Side-chain replacements in an antibody against a Chloroflexota protein

The target was an exodeoxyribonuclease X-like C-terminal domain-containing protein from a Chloroflexota bacterium.

Target sequence: MPSLEEAQGREIAFGRFHGHTLGEIASFEPSYIDWLAQTISRDPDLVAAARVIQADLDARGVQRRPRPPLR

Starting antibody Fv, numbered sequentially along each chain: VH: QVQLVQSGAEVKKPGASVKVSCKASGYTFTEYTIHWVRQAPGQGLEWMGTINPENGKANYAQKFQGRVSMTRDTSTSTVYMELSSLRYEDTAVYYCARPPDYSSSSSFPQGDFALAYWGQGTLVTVSS VL: QSVLTQPASVSGSPGQSITISCTGTSSDGGDLDFVSWYQQHPGKAPKLMIYEVSKRPSGVSSRFSGSKSGNTASLTISGLQAEDEADYYCFSFASSTSFVFGGGTKLTVL

This is the structural model for those sequences.
């Protein structure tokens, strides 16, 4: 399980935020961290990093938008 | 409407480099990644890598690490793929492609893992 | 490493339904929750037919449908027509690499 610092420094290599770190994403679009943790089942290291950041966001009381309903 | 228009066919010698361009129009260039995919004659599709035009960051398939470079010019809404140290087996049609449109009611680009809009393809022939 | 296995060819008669499979390994396959399917006619760029397992882009016939079960995604074409004769590829996010195509399936309509 990564430390918070290790998780925040992890760079994402796909999607809209390709080239950003999870720490940067948590600062400007924290709901994306929730999406990563719930959705990317085949990359357990990424999910573990996202969950560490998710726990930090929860502990700091950061409000996030609910996941949009299915279309 | 969304268009990806690629540069014309190229003929190169082994050991040379080729740089293929892909000019985007009809959408906000920096909002979507661009993928590069190639297809050798009679063969299947092969993913080469992606670039995020917003920040210029690229991610390459391991097979091409060290030989491929993907860049962009935001002022012309154009991405480039350069393949160096060309071999005969690099003869292929090279495509650029972009993900499906984001849903207007979604904050997440759930279609980012697919390739909805394709360039017309660029034939690169490596021959002596 | 990441491999998506498709049958090399499938065939069917006009009006029939056929299914093309795309199987990943449990450790090396792509993330099949994001599988997409492409149709390619000779000399043309691929066309997106299905994405995120079962979503159909605007303008794609409802005869094309997608599903998954376990490590296998499937593209089903109902009411088979001559113009469906083409190559078909699956594509997915890979857990230790970025993305991978399946090897392709040639559909023949007889």
């Amino acid at each position: 399980m990564p430390s918070l610092e290790e998780a925040q420094g992890r760079e994402i290599a796909f999607g809209r935020f390709h080239g950003h770190t999870l720490g940067e994403i948590a600062s400007f679009e924290p709901s994306y961290i929730d999406w990563l943790a719930q959705t990317i089942s085949r990359d357990p290291d990424l999910v573990a990093a996202a969950r560490v950041i998710q726990a930090d966001l929860d502990a700091r009381g950061v409000q996030r938008r609910p996941r949009p309903p299915l279309r | 409407q969304v268009q990806l228009v690629q540069s014309g066919a190229e003929v190169k010698k082994p050991g040379a480099s080729v740089k293929v361009s892909c000019k985007a129009s009809g959408y906000t260039f920096t909002e979507y990644t661009i993928h590069w995919v190639r297809q050798a004659p009679g063969q299947g599709l092969e993913w080469m890598g992606t670039i995020n035009p917003e920040n210029g960051k690229a991610n390459y398939a391991q097979k091409f690490q060290g030989r491929v470079s993907m860049t962009r010019d935001t002022s012309t809404s154009t991405v480039y793929m350069e393949l160096s140290s060309l071999r005969y087996e690099d003869t292929a049609v090279y495509y650029c492609a972009r993900p499906p449109d984001y849903s207007s009611s979604s904050s997440f680009p759930q279609g980012d893992f697919a390739l909805a809009y394709w360039g017309q393809g660029t034939l690169v022939t490596v021959s002596s | 490493q990441s491999v998506l296995t498709q049958p090399a060819s499938v065939s069917g008669s006009p009006g029939q339904s056929i299914t093309i499979s795309c199987t990943g390994t449990s450790s090396d396959g792509g993330d099949l929750d994001f599988v997409s399917w492409y149709q390619q006619h000779p000399g043309k760029a691929p066309k997106l037919m299905i994405y995120e397992v079962s979503k159909r882009p605007s303008g794609v016939s409802s005869r094309f449908s997608g599903s998954k079960s376990g490590n296998t995604a499937s593209l089903t074409i109902s009411g088979l027509q001559a113009e469906d004769e083409a190559d078909y590829y699956c594509f997915s996010f890979a857990s230790s690499t970025s993305f991978v195509f399946g090897g392709g399936t040639k559909l023949t309509v007889l």

All structures and binding changes described here were computed predictions, not laboratory measurements.

Trial 1 made the light-chain replacement G30V, at a glycine that grazed target Arg42. Predicted affinity was essentially unchanged, and the parent sequence, the best design so far, was retained. Val30 hydrogen-bonded to the arginine through its backbone, suggesting that the side chain added little.

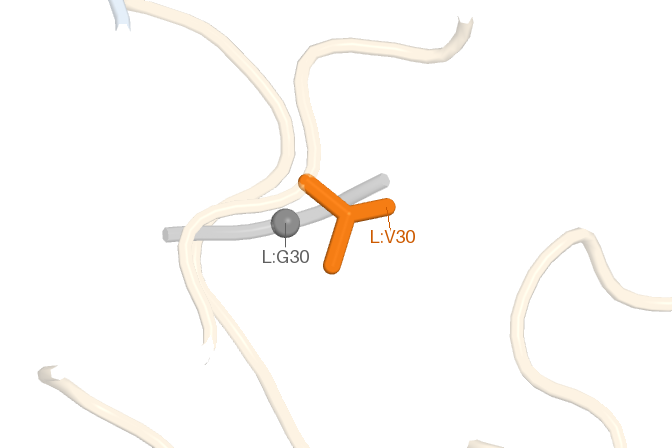
Light-chain G30V, with the old side chain gray and the new one orange; target residues, blue in close-ups, were too distant to draw. Throughout, dashed lines are the polar contacts of just the one model drawn; the text counts only contacts that most of the models share.

Trial 2 combined heavy-chain D112T with light-chain S27D. Asp112 had rested against target Gly15 and hydrogen-bonded to the backbone of target Arg16, while Ser27 had no stable contact. The variant came out behind in the prediction. It could not be placed reliably on the target, so the cause remained unclear.

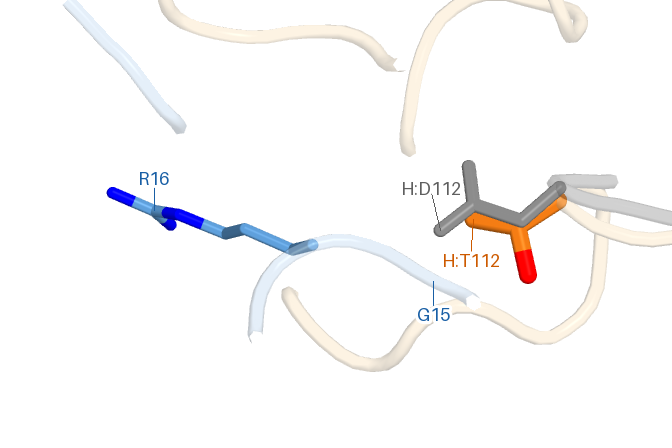
Heavy-chain D112T with target Gly15 and Arg16.

Trial 3 paired heavy-chain N59E with light-chain S95E. Asn59 had leaned on target Ala13, and Ser95 had brushed target Arg42 and Asp43. Predicted affinity decreased. Repulsion between Glu95 and target Asp43 was conceivable, but no dependable structure was available to support it.

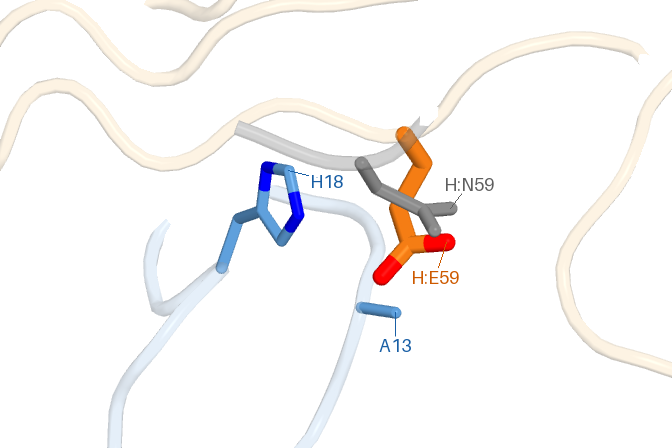
Heavy-chain N59E with target Ala13 and His18.

Trial 4 introduced heavy-chain P109G in the CDR-H3 loop, where the proline had lain against target Arg16. Predicted affinity increased, and the replacement entered the parent sequence. Gly109 only skimmed target Tyr32 and Trp35, so direct contacts did not explain the gain. Glycine allows backbone shapes that proline forbids, and may have let the loop settle more comfortably.

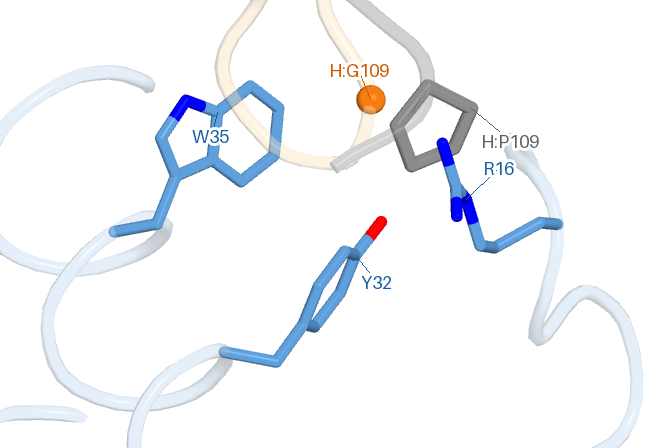
Heavy-chain P109G with target Arg16, Tyr32 and Trp35.

Trial 5 made heavy-chain N52Q and light-chain S92G. Asn52 had contacted target His18 and hydrogen-bonded to its backbone, and in the new parent Ser92 bonded to target Arg42. The prediction put this pair behind. Gln52 still touched the histidine but bonded to the backbone of target Arg16 instead, while Gly92 lost contact. Either the longer amide or the missing hydroxyl could have been responsible.

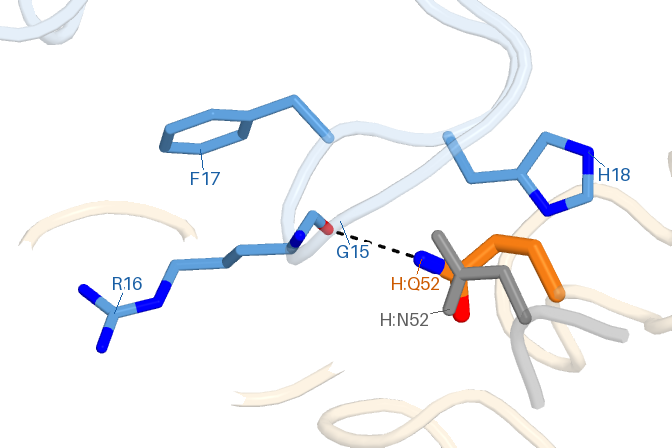
Heavy-chain N52Q with target Gly15 through His18.

Trial 6 tested light-chain S92D and F93L. Both original residues had hydrogen-bonded to target Arg42, Phe93 through its backbone, and Phe93 also lay against that arginine and target Phe14. A decrease in predicted affinity followed. Neither new residue held a contact, showing that an acid introduced near an arginine need not form a salt bridge.

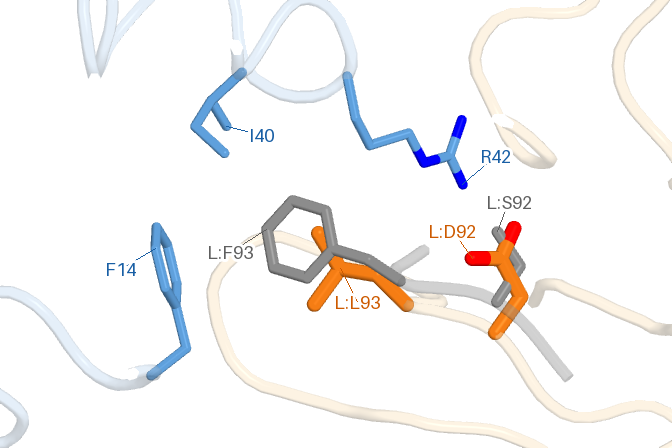
Light-chain S92D and F93L with target Phe14, Ile40 and Arg42.

Trial 7 brought together heavy-chain Q110A and D112E. Gln110 had grazed target Trp35, and Asp112 had engaged target Gly15 and the Arg16 backbone. The variant came out ahead in the prediction and became the parent sequence. Ala110 stayed marginal, whereas Glu112 kept the old contacts and added a hydrogen bond to target Tyr32. Heavy-chain Glu31 also gained contacts with target Arg16 and Leu70. The longer reach of Glu112 was a plausible cause, though neither replacement was tested alone.

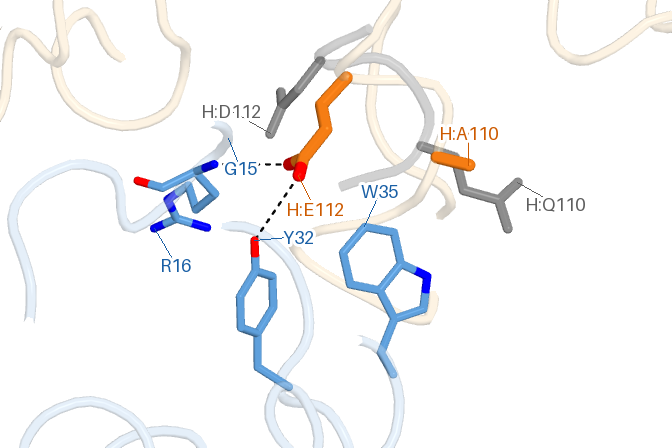
Heavy-chain Q110A and D112E with target Gly15, Arg16, Tyr32 and Trp35.

Trial 8 combined heavy-chain F113Y with light-chain S26D. Phe113 had nestled among target Phe14, Trp35 and Ile40, and the Ser26 backbone had bonded to target Arg42. Predicted affinity decreased sharply. No reliable complex emerged, so the cost of burying a hydroxyl in that hydrophobic patch was only one possible explanation.

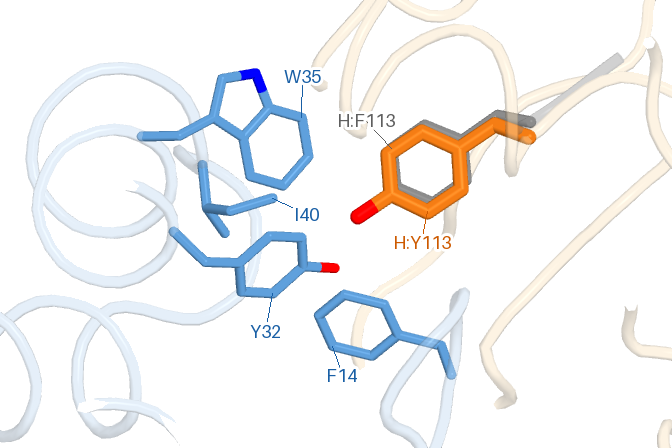
Heavy-chain F113Y with target Phe14, Tyr32, Trp35 and Ile40.

Trial 9 made heavy-chain S105F and F108D. Ser105 had skirted target Pro66 through Pro68, while Phe108 had pressed against target Glu29, Ser31, Tyr32, Trp35 and Pro66. This design came out far behind in the prediction. Neither new residue kept hold of the target, and heavy-chain Glu31 lost its contacts. A small acid was probably a poor substitute for a ring among aromatic residues and a glutamate, although S105F may have contributed.

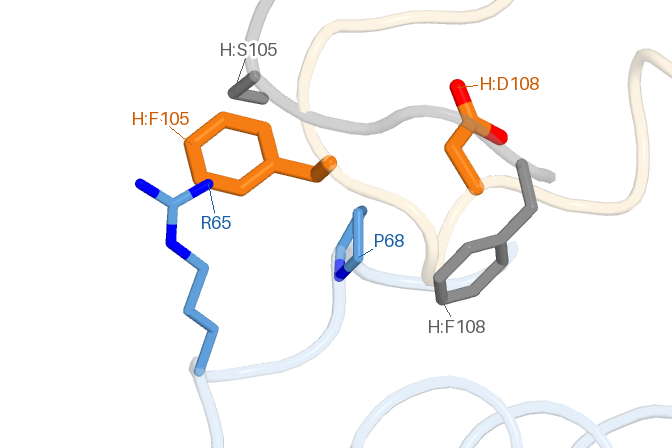
Heavy-chain S105F and F108D with target Arg65 and Pro68, the old binder overlaid on the new pose.

Trial 10 introduced heavy-chain S103K and S107L. Ser103 had lightly touched target Pro69; Ser107 had sat against it and hydrogen-bonded to target Arg16 and Arg67. The result was lower predicted affinity. Lys103 found no partner, Leu107 kept only its backbone bond to target Arg16, and heavy-chain Glu31 again disengaged. Leucine, bulkier and without a hydroxyl, likely disrupted this polar network.

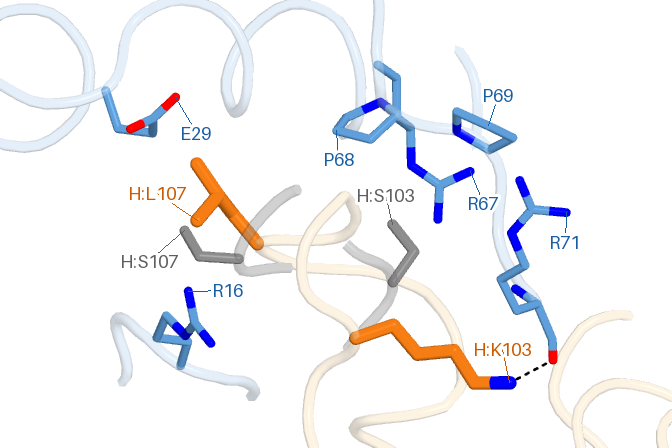
Heavy-chain S103K and S107L with target residues including Arg16, Arg67 and Pro69.

Trial 11 paired heavy-chain F113W, at the target's Phe14, Trp35 and Ile40 patch, with light-chain G30D, where the glycine backbone had bonded to target Arg42. There was a large decrease in predicted affinity. Trp113 touched the same patch, but Asp30 lost the bond, and several contacts elsewhere disappeared. The larger ring may have displaced its neighbours, or losing glycine may have strained the light-chain loop.

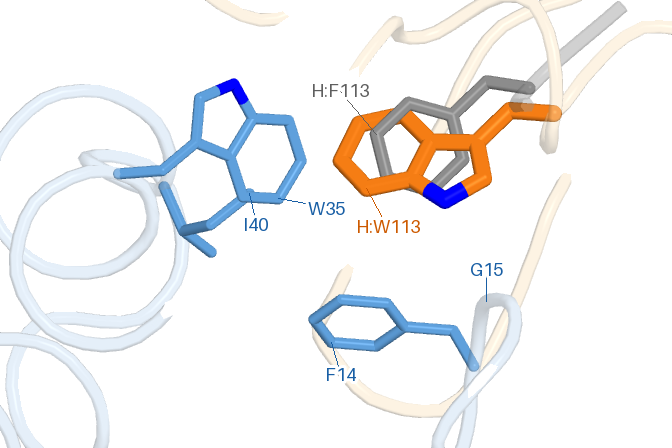
Heavy-chain F113W with target Phe14, Gly15, Trp35 and Ile40.

Trial 12 tested heavy-chain K57T. The lysine had formed a salt bridge with target Glu11 and lain against target Gly19. The prediction placed the variant far behind. Thr57 contacted target His18 and Gly19, but the bridge was gone, as were a heavy-chain bond to target Leu70 and a contact with Pro69. As the only replacement, it established the importance of Lys57 in the model, most likely for its charge and length.

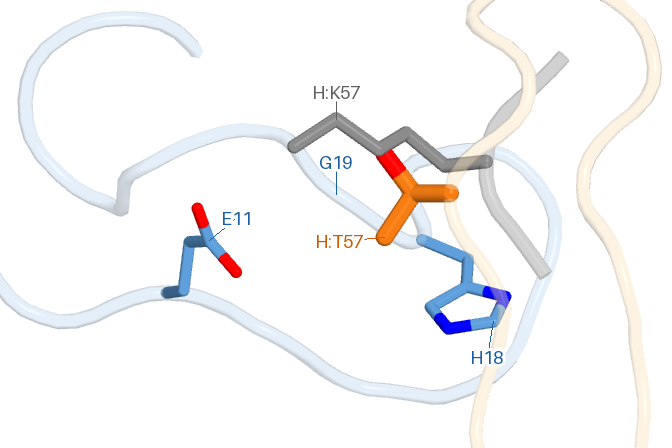
Heavy-chain K57T with target Glu11, His18 and Gly19.

Trial 13 combined heavy-chain S104N with light-chain F93L. Ser104 had brushed target Pro68 and Pro69, and Phe93 had rested on target Phe14. Predicted affinity decreased. Asn104 made no lasting contact, and Leu93 left the target's ring, bonding through its backbone to target Arg42. Heavy-chain Glu112 gained a salt bridge to target Arg16, but heavy-chain Glu31 let go. Both trials containing F93L had lost ground, suggesting a preference for phenylalanine without isolating it.

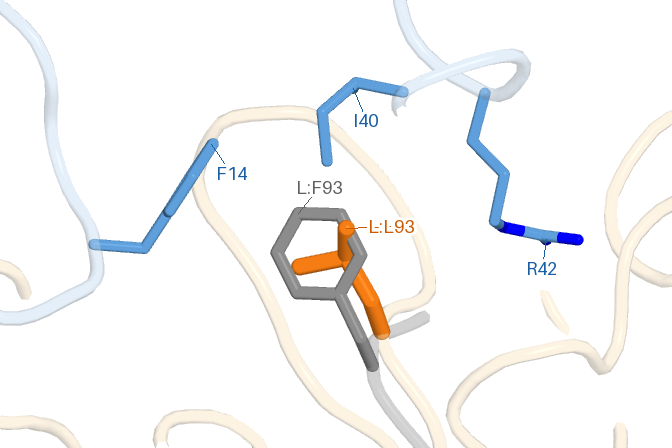
Light-chain F93L with target Phe14, Ile40 and Arg42.

Trial 14 made heavy-chain T28V, at a threonine in faint contact with target Leu70 and Arg71. The prediction came out about level, so the parent sequence stood. Val28 settled against the leucine, but a small hydrophobic contact near the end of the target chain may have been worth little.

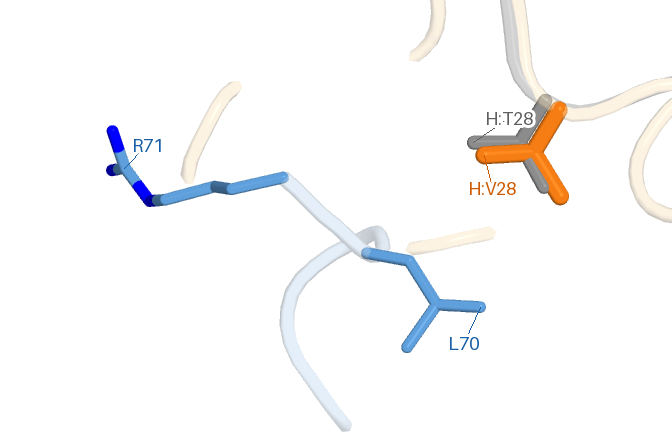
Heavy-chain T28V with target Leu70 and Arg71.

Trial 15 introduced heavy-chain E54H and Y102F. Glu54 had hydrogen-bonded to target His20, and Tyr102 had leaned on target Arg16 and Pro69. Predicted affinity decreased greatly. His54 scarcely reached its partner, Phe102 kept only the arginine contact, and heavy-chain Glu31 detached. These losses apparently outweighed a few new contacts elsewhere, but could not be assigned to either replacement.

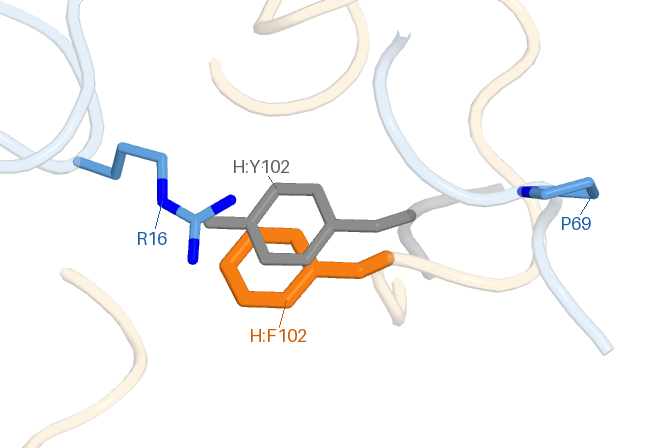
Heavy-chain Y102F with target Arg16 and Pro69.

Trial 16 tested light-chain S96F, where the serine had sat against target Asp43. It came out behind in the prediction. Phe96 made no consistent contact, and light-chain Ser26 lost its bond to target Arg42. A bulky nonpolar ring probably suited the acidic neighbour less well than serine did.

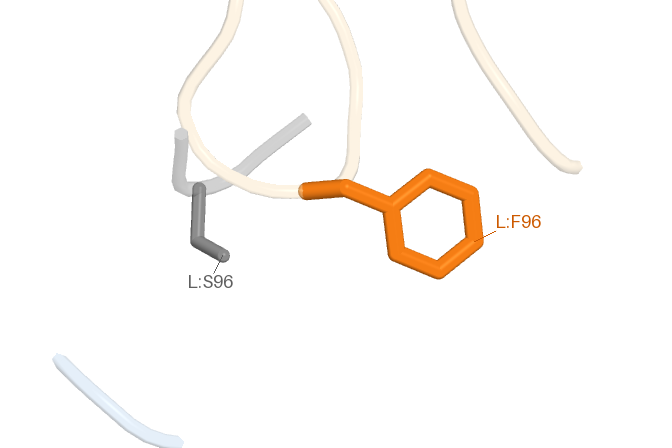
Light-chain S96F, the old binder overlaid on the new pose, with no target residue near enough to draw.

Trial 17 paired heavy-chain N55I with light-chain F99Y. Asn55 had hydrogen-bonded to the backbone of target His18, while Phe99 had no stable contact in this parent. Predicted affinity increased, and both replacements were carried forward. Ile55 lay across target Gly19 and His20, Tyr99 grazed target Phe14 and Gly15, and heavy-chain Glu31, Thr33 and Thr50 gained contacts. Closer packing may have repaid the lost hydrogen bonds, including that from heavy-chain Glu54 to target His20.

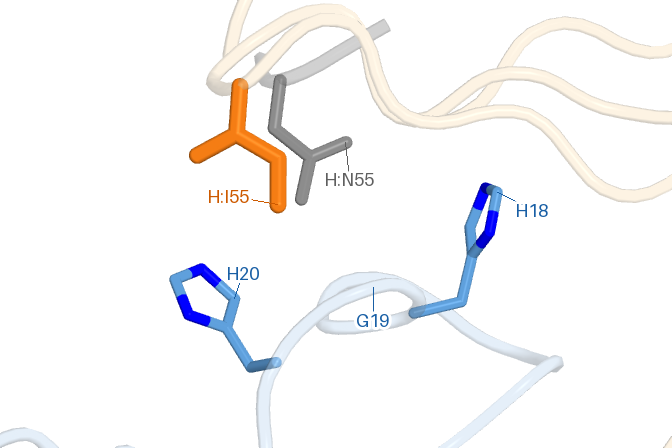
Heavy-chain N55I with target His18, Gly19 and His20.

Trial 18 made light-chain G30V and D31E. Gly30 had skimmed target Arg42, and Asp31 had rested against it. The pair came out ahead in the prediction and was kept. Val30 remained peripheral, while light-chain Glu31 contacted target Ile40 through Arg42, hydrogen-bonding to the Ser41 side chain and the Ser41 and Arg42 backbones. Light-chain Ser26 and Asn71 also engaged the arginine, though heavy-chain Phe113 left target Trp35 and Ile40. Since G30V alone had been neutral in an earlier parent, the longer acid was the likelier cause.

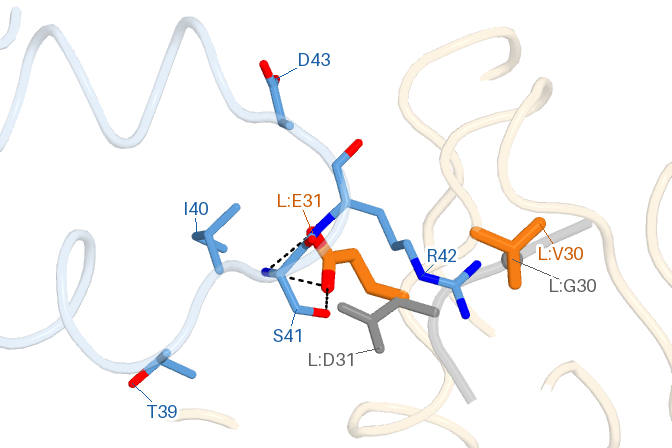
Light-chain G30V and D31E with target Thr39 through Asp43.

The best design overall carried heavy-chain N55I, P109G, Q110A and D112E, with light-chain G30V, D31E and F99Y. It came out far ahead of the starting antibody in the prediction, with a confidently modelled interface.

Final sequence: VH: QVQLVQSGAEVKKPGASVKVSCKASGYTFTEYTIHWVRQAPGQGLEWMGTINPEIGKANYAQKFQGRVSMTRDTSTSTVYMELSSLRYEDTAVYYCARPPDYSSSSSFGAGEFALAYWGQGTLVTVSS VL: QSVLTQPASVSGSPGQSITISCTGTSSDGVELDFVSWYQQHPGKAPKLMIYEVSKRPSGVSSRFSGSKSGNTASLTISGLQAEDEADYYCFSFASSTSYVFGGGTKLTVL

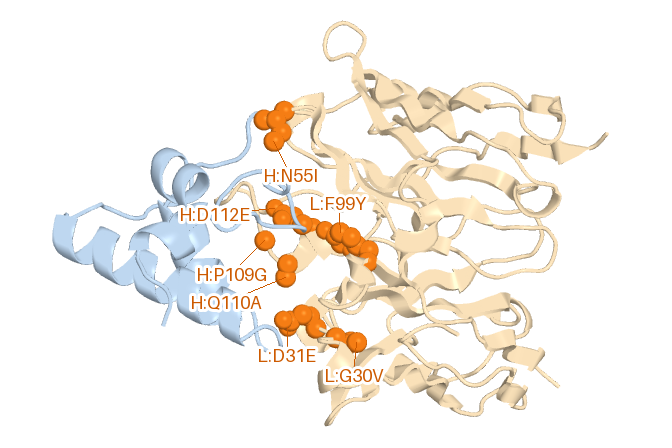
The whole final complex, with the target pale blue, the binder pale orange and the replaced side chains as orange spheres.

Against this target, the predictions favored a long positive side chain at heavy-chain 57, facing target Glu11, and flexible glycine over proline at heavy-chain 109. Single replacements supported both. Paired trials pointed to phenylalanine at heavy-chain 108 beside target Tyr32 and Trp35, and at heavy-chain 113 and light-chain 93 beside target Phe14. They also favored a small hydrogen-bonding serine at heavy-chain 107, nonpolar isoleucine at heavy-chain 55, and the reach of glutamate at heavy-chain 112 and light-chain 31, toward the backbone around target Arg16 and Arg42 respectively.

The predictions disfavored losing the salt bridge to target Glu11 or placing a bulky ring at light-chain 96. Less directly, they argued against altering those phenylalanines, even conservatively, or disturbing heavy-chain Asn52 and Tyr102. Extra acidic residues in the light-chain loops appeared only in designs with lower predicted affinity, whereas lengthening an acid already in contact accompanied predicted gains in both chains.